Fitting a nanobody to a DUF2185 domain-containing protein

A site that mixes hydrophobic side chains with acidic loops poses a chemical problem: a binder must bury the nonpolar surface without stranding the polar and charged groups around it. The site considered here, built from strands, helices and loops, lies on a DUF2185 domain-containing protein from Gammaproteobacteria, and the binder is a nanobody. All structures and changes in binding are computed from modelled complexes rather than measured.

Target sequence: MSNTNTPAWKFNDPPNVAVIARKNIFTHGDVIVYVTHDSDDGCWQFHTAQPEAVDINDACLVSLQSIVEHDPTIEQLAALPLGWCASRSSVHQGWEMGPLAE

Starting nanobody: QVQLQESGGGLVQPGSSLRLSCAASGFTFSNFNMHWVRQAPGKGPEWVSSIGADDGGTNYATSVKGRFSISRDNPSKTLYLQMNSLRPEDSAVYYCAASEDDDTPWILASGEYRGQGTQVTVSS

A model of the two together, with the target as the first chain:
Amino acid sequence: MSNTNTPAWKFNDPPNVAVIARKNIFTHGDVIVYVTHDSDDGCWQFHTAQPEAVDINDACLVSLQSIVEHDPTIEQLAALPLGWCASRSSVHQGWEMGPLAE
Amino acid sequence: QVQLQESGGGLVQPGSSLRLSCAASGFTFSNFNMHWVRQAPGKGPEWVSSIGADDGGTNYATSVKGRFSISRDNPSKTLYLQMNSLRPEDSAVYYCAASEDDDTPWILASGEYRGQGTQVTVSS
């Protein structure tokens, strides 16, 4: 355990693993409502709406620890399997999990 | 001003190799972790590989491990990606990116810490 604000790390991925996130999470404080754990590359992605297409100009590369520090409710997804996604309607709602369909 | 410029892309057949380069200026290159990210048309961005500033430790996406090799040359301020055994699914625009610290958010989409990209097309 190496991070300063979390007593135990919940994810199988290391805290410093690179993940993709919508940049407005950090620039505008927009709520994470759609998360994917991609089977193709093993990467996590964090979105503020279910994307139809993600423009690279709207994305940033951050550590997984940075996401969890920003929104601790992401820890609820620590067991989300490869090839699955999670969605919710707001920060106050629970996550609905399912396989990445499309 | 910070600049990152990728080069070395092209149109190749499956099984071919390419070496991408990323020339950096305007920041202390040796202090930054460096990354390759790619995006195919109609798809979201995909992380490819990273190399650490401190120990030069490398990490790879599962889909490229064993085929791609990331390296850096700090005196020439250049990041490389050697891509072997290329497949059609590797076709994408490849971007290099820099981050100062793994625990600090970085804006991948900013022109300040991401290049304009180089196109790789693998077609049979």

In the starting model, nanobody residues His35 and Val37 rest against target Leu61, while framework residues Pro45, Tyr95 and Arg114 surround target Ile56. The nanobody's third complementarity-determining region (CDR3) reaches target Asn16, Cys60 and Val62. Each mutant is made from, and compared with, the best nanobody so far, called the template.

1. D103N removes the charge from a CDR3 aspartate that only grazes target Ser66. With D103N, the model suggests, the nanobody may well bind the target just as before. Asn103 holds no lasting contact, so the charge at this peripheral position probably matters little. The starting design remains the template.

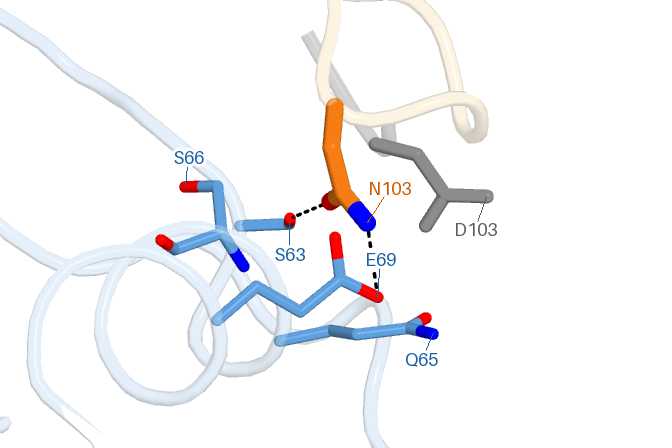
D103N beside target Ser63, Gln65, Ser66 and Glu69, with the old side chain gray, the new one orange and target residues blue. Each close-up shows one of several predicted models, with close polar atoms joined by dashes; the discussion ignores those that don't recur across predictions.

2. S50G/P105E/A109D alters CDR2 Ser50, which brushes target Ala18, and two CDR3 residues: Pro105, which rests on target Val62, and Ala109, which has no stable partner. In predicted binding, this mutant is impaired. It yields no reliable structure of the complex. Two added carboxylates may suit a hydrophobic, acid-rimmed site poorly, but no single mutation can be blamed.

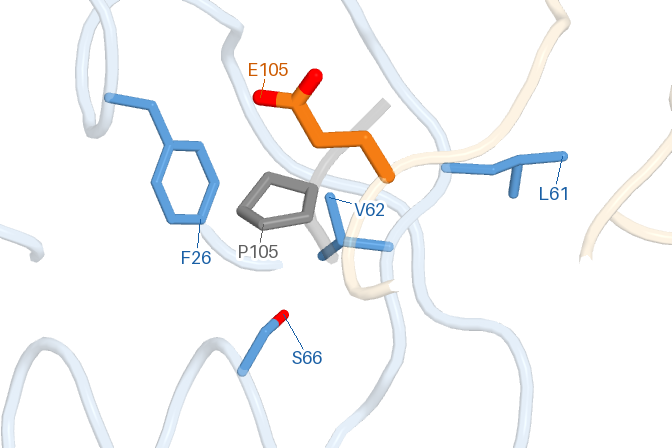
P105E among target Phe26, Leu61, Val62 and Ser66.

3. D103S puts a small hydroxyl side chain in place of the aspartate that skims target Ser66. Computed affinity after D103S stands level with that of the template. Ser103 finds no persistent partner, again suggesting that this side chain contributes little.

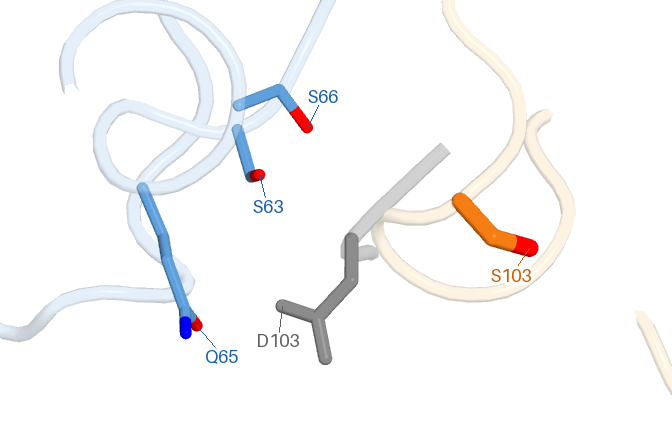
D103S near target Ser63, Gln65 and Ser66.

4. T104S trims a methyl group from CDR3 Thr104, which has no regular contact with the target. With T104S, the nanobody is expected to bind much as it did. Ser104 is equally unengaged. Elsewhere, nanobody Ser63 gains a hydrogen bond to the backbone of target Asp40, without evident benefit.

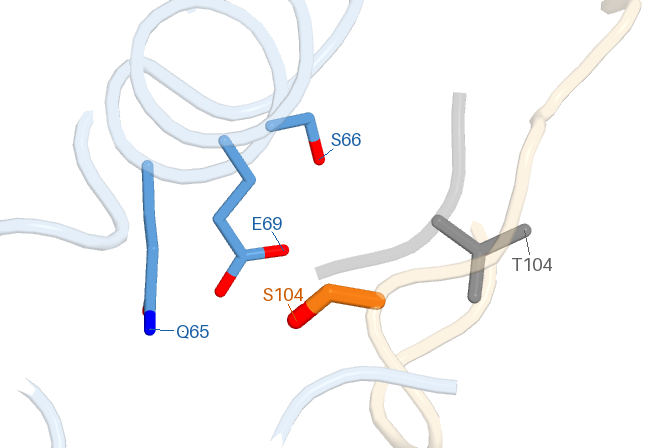
T104S alongside target Gln65, Ser66 and Glu69.

5. I107S makes a hydrophobic CDR3 residue small and polar, where the isoleucine only brushes target Cys60. Binding-wise, the I107S mutant is predicted to be unchanged. Ser107 keeps no hold on the target, and the isoleucine presumably buries too little surface in this template to be missed.

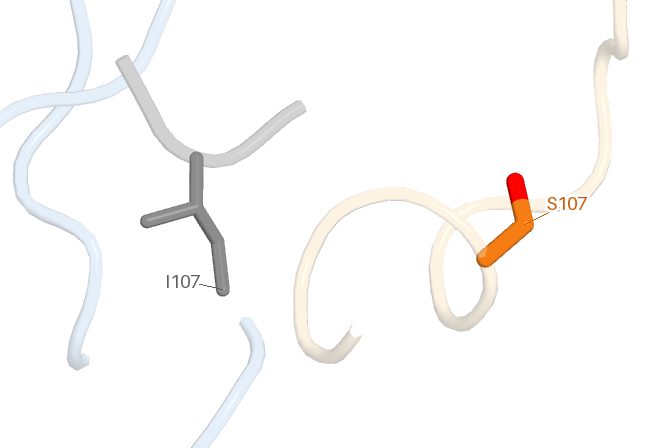
I107S, with the old nanobody laid onto the new pose and no target residue near enough to draw.

6. D103P/I107V/L108S changes CDR3 where Asp103 and Ile107 lightly touch target Ser66 and Cys60, respectively, and Leu108 lies against that same cysteine. Modelled affinity stands level with the template's. Pro103 still grazes target Ser66, whereas Val107 and Ser108 have no settled contacts. Nanobody Ser63 gains a hydrogen bond to the backbone of target Asp40, but nanobody Glu46 also approaches that like-charged residue. The gains and losses may cancel, or each may be small.

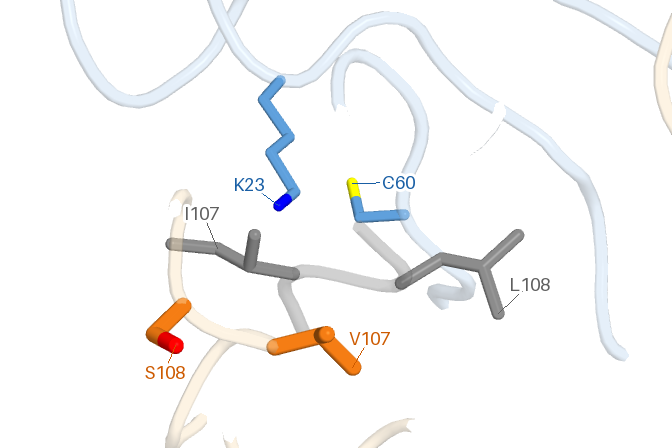
L108S and I107V near target Lys23 and Cys60, with the old nanobody laid onto the new pose.

7. S50E/D102T/L108V replaces nanobody Ser50, at the edge of target Ala18, along with CDR3 Asp102 and Leu108, which meet target Asn16 and Cys60, respectively. With these mutations, the nanobody is predicted to bind less avidly. Its placement becomes uncertain. A carboxylate near a nonpolar target residue could be costly, as could disturbing the CDR3 contacts, but the effects cannot be separated.

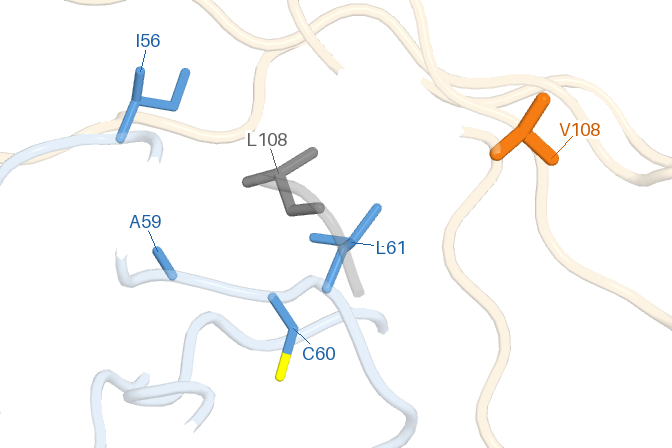
L108V by target Ile56, Ala59, Cys60 and Leu61, with the mutant laid onto the template's pose.

8. H35D/L108W/A109V alters CDR1 His35, which sits against target Leu61, CDR3 Leu108, which contacts target Cys60, and the unengaged Ala109 next in the loop. In computed binding, the mutant is impaired. No dependable pose emerges. An aspartate facing a leucine is one plausible liability and extra bulk in CDR3 is another, though neither is isolated here.

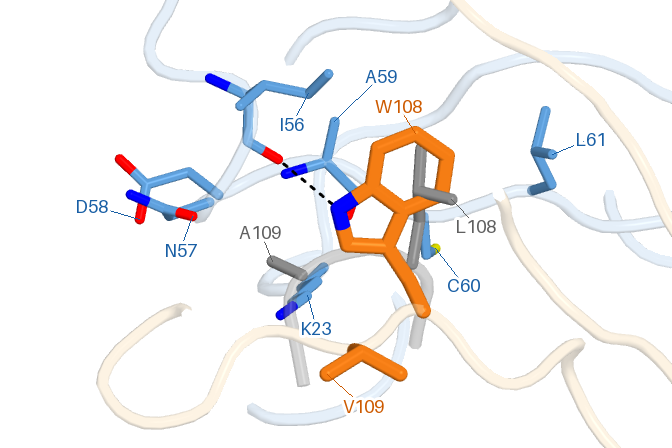
L108W and A109V beside target Lys23 and the stretch from Ile56 to Leu61.

9. P105I exchanges the CDR3 proline resting on target Val62 for a branched hydrocarbon. Predicted affinity after P105I stands level with that of the template. Ile105 retains that contact and also reaches target Phe26. The added burial may be offset by the loss of proline's rigidity, though the contacts alone do not explain the tie.

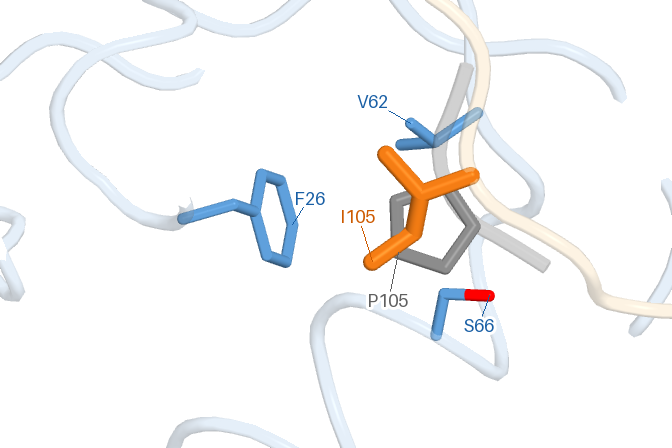
P105I with target Phe26, Val62 and Ser66.

10. A109M lengthens CDR3 Ala109, which makes no sustained contact, into a flexible thioether. With A109M, the model suggests, the nanobody may well bind less avidly. The complex is too uncertain to assign contacts, but methionine's length or flexibility may be a poor fit here. The template is still the starting design.

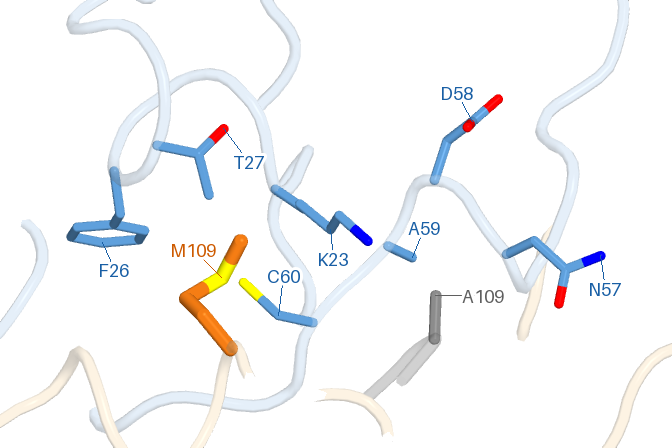
A109M near target Lys23, Phe26, Thr27 and Asn57 to Cys60, with the mutant laid onto the template's pose.

11. A109L gives the same unengaged alanine a branched aliphatic side chain. Binding-wise, the A109L mutant is predicted to be improved, and it becomes the template. Leu109 nestles against target Ile56, Ala59 and Cys60, and its backbone hydrogen-bonds to that of target Ala59. Leucine probably fills a nonpolar recess and so holds CDR3 against the target strand. Elsewhere, nanobody Trp47, Ser63 and Trp106 gain contacts with target Val17, Asp41 and Phe26, respectively. Nanobody Pro45 loses its backbone hydrogen bond to target Gln45, and nanobody Ala61 leaves target Asp41.

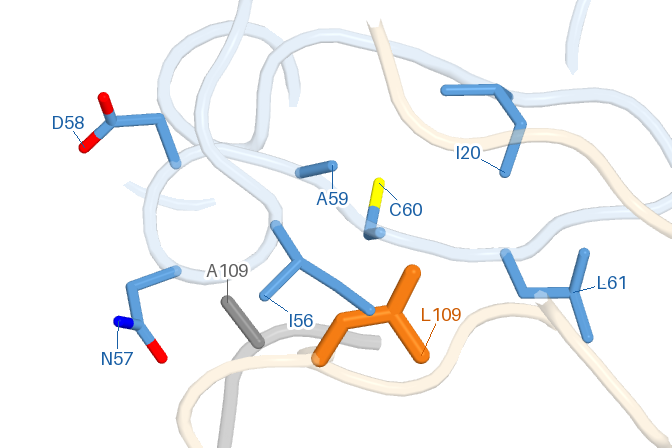
A109L among target Ile20 and the stretch from Ile56 to Leu61.

12. L108N substitutes an amide for CDR3 Leu108, which in this template leans on target Lys23. Computed affinity after L108N stands level with the template's, and leucine is retained. Asn108 hydrogen-bonds to the same lysine, while nanobody Val37 loses touch with target Leu61. Lysine offers both a hydrocarbon stem and a charged tip, which may explain why either partner serves.

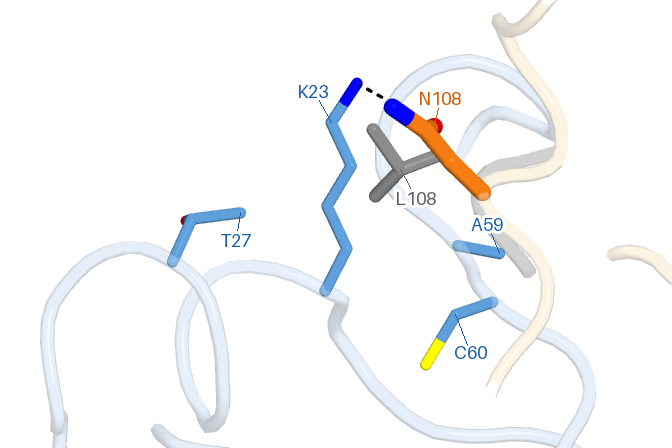
L108N beside target Lys23, Thr27, Ala59 and Cys60.

13. L109V shortens the CDR3 leucine that engages target Ile56, Ala59 and Cys60 and pairs with the backbone of that alanine. With L109V, the nanobody is expected to bind less avidly. The model gives no trustworthy arrangement. Valine branches closer to the backbone and probably cannot reach as far. Taken with the methionine result, this suggests that position 109 needs a particular shape as well as hydrophobicity.

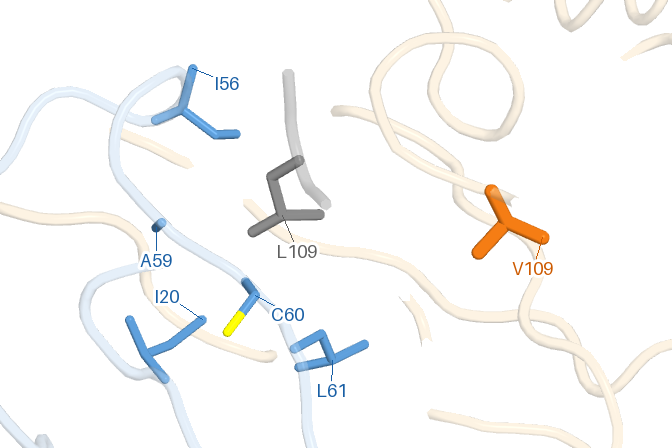
L109V near target Ile20, Ile56, Ala59, Cys60 and Leu61, with the mutant laid onto the template's pose.

14. S50Y places an aromatic ring in CDR2, where serine just reaches target Ala18. In predicted binding, the S50Y mutant is impaired. Without a credible pose, crowding is only a likely explanation. Glycine and glutamate here also appear in mutants that fare worse, although other mutations accompany them.

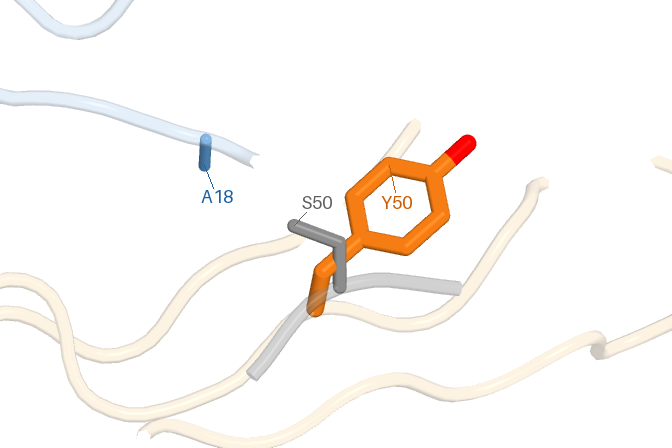
S50Y next to target Ala18.

15. N59D adds a negative charge at CDR2 Asn59, which has a glancing contact with target Asn16. Modelled affinity after N59D stands level with that of the template. Nanobody Asp59 has no consistent partner and probably stays solvated at the rim. The mutation is not carried forward.

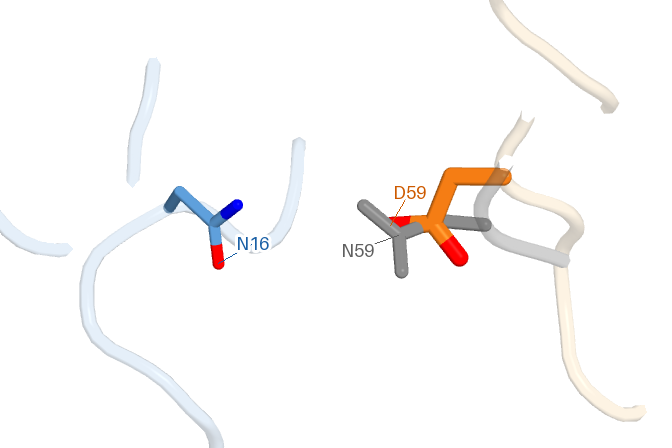
N59D next to target Asn16.

16. P105A/W106V/I107V reduces three consecutive CDR3 side chains. Pro105 now only skims target Leu61, Val62, Ser63 and Ser66, while Trp106 lies against target Phe26, Cys60 and Val62. Ile107 contacts target Leu61 and shares a backbone hydrogen bond with it. With these mutations, the nanobody is predicted to bind more avidly, and all three enter the template. Ala105 grazes target Leu61 and Val62, and both new valines keep their predecessors' contacts. Nanobody Val37 and Trp47 part from target Leu61 and Val17, respectively. The contacts do not explain the gain. Valine's preference for an extended backbone might help CDR3 pair with the target strand, but no one mutation can be credited.

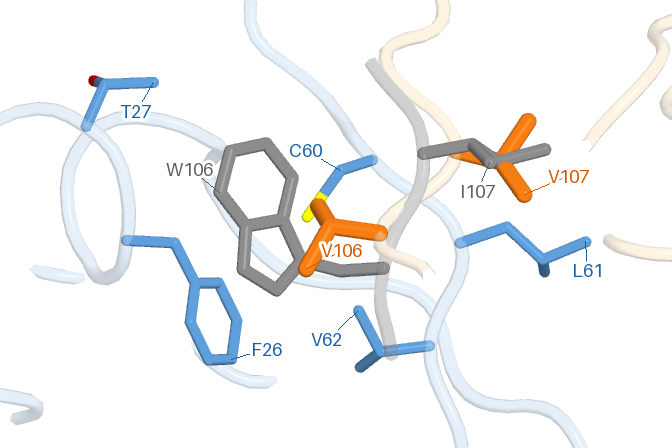
W106V and I107V with target Phe26, Thr27, Cys60, Leu61 and Val62.

17. V107W installs an indole at the CDR3 valine that touches target Leu61 and hydrogen-bonds to it backbone to backbone. Binding-wise, the V107W mutant is predicted to be severely impaired. It cannot be placed on the target with any certainty. The large ring may leave too little room for the two backbones to pair.

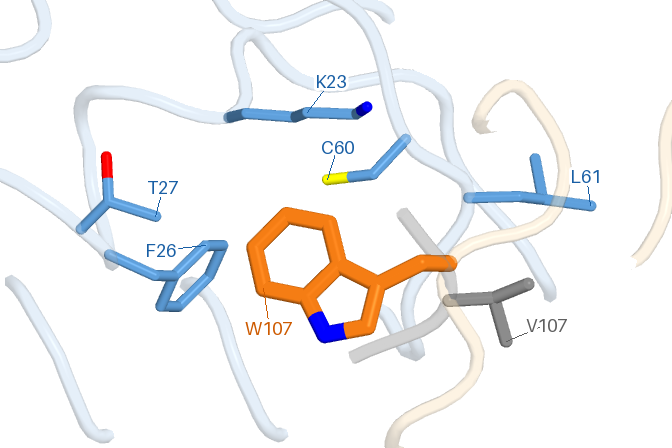
V107W among target Lys23, Phe26, Thr27, Cys60 and Leu61.

18. A105Y introduces a phenol where CDR3 Ala105 only brushes target Leu61 and Val62. Predicted affinity after A105Y stands far above that of the template, and the mutation is kept. Tyr105 lies across target Ala18, Leu61, Val62 and Ser63, and its hydroxyl hydrogen-bonds to the backbone of target Asn16 and Ala18. Its own backbone bonds to the backbone of target Ser63 and to the side chains of target Ser63 and Ser66. Nanobody Val37 regains target Leu61, although Val107 retains only its backbone bond there. Nanobody Thr62 bonds to the backbone of target Gly42, and nanobody Thr104 meets target Gln65. Tyrosine probably succeeds by covering nonpolar surface while anchoring a polar tip, which proline, alanine and isoleucine cannot do.

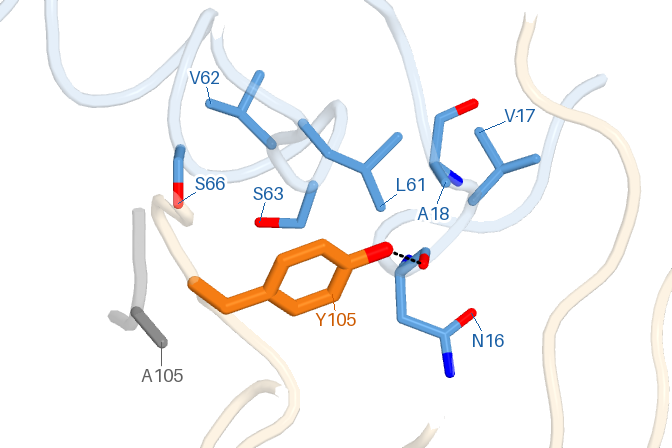
A105Y with target Asn16 to Ala18, Leu61 to Ser63, and Ser66.

The best design overall carries P105Y/W106V/I107V/A109L. Its interface is modelled with confidence, and it is predicted to bind far better than the starting nanobody.

Final nanobody: QVQLQESGGGLVQPGSSLRLSCAASGFTFSNFNMHWVRQAPGKGPEWVSSIGADDGGTNYATSVKGRFSISRDNPSKTLYLQMNSLRPEDSAVYYCAASEDDDTYVVLLSGEYRGQGTQVTVSS

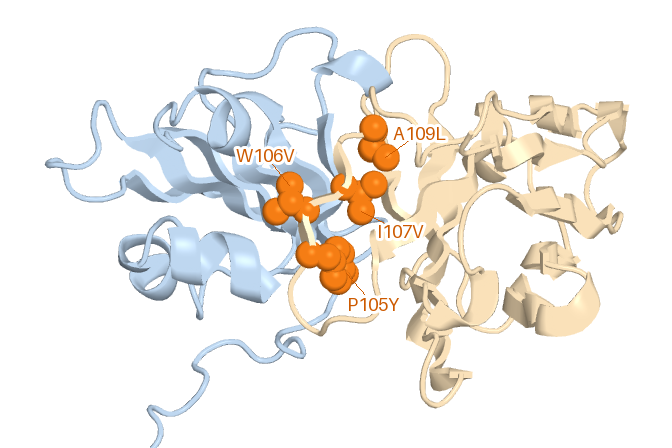
The whole final complex, with the target pale blue, the nanobody pale orange and the side chains that differ from the start as orange spheres.

The predictions favor a CDR3 that runs along the target strand from Ala59 to Ser63, making backbone hydrogen bonds through nanobody positions 105, 107 and 109. The best-supported side chains lie at either end: tyrosine at 105, which combines ring burial with hydrogen bonds to the target backbone, and leucine at 109, which fits against target Ile56, Ala59, Cys60 and Leu61. Between them, compact valines serve at 106 and 107, the first meeting target Phe26, Cys60 and Val62, though their individual contributions are unresolved. The body of the nanobody completes the interface, with His35, Val37 and Trp47 around target Leu61, and Gln39, Pro45, Tyr95 and Arg114 around target Ile56.

The predictions disfavor tryptophan at nanobody position 107, tyrosine at 50, and methionine or valine at 109. New acidic residues facing the hydrophobic strand also look unfavorable, although that evidence comes only from combined mutations. Nanobody positions 59, 103, 104 and 108 tolerate the small polar replacements tried, but gain no predicted affinity from them.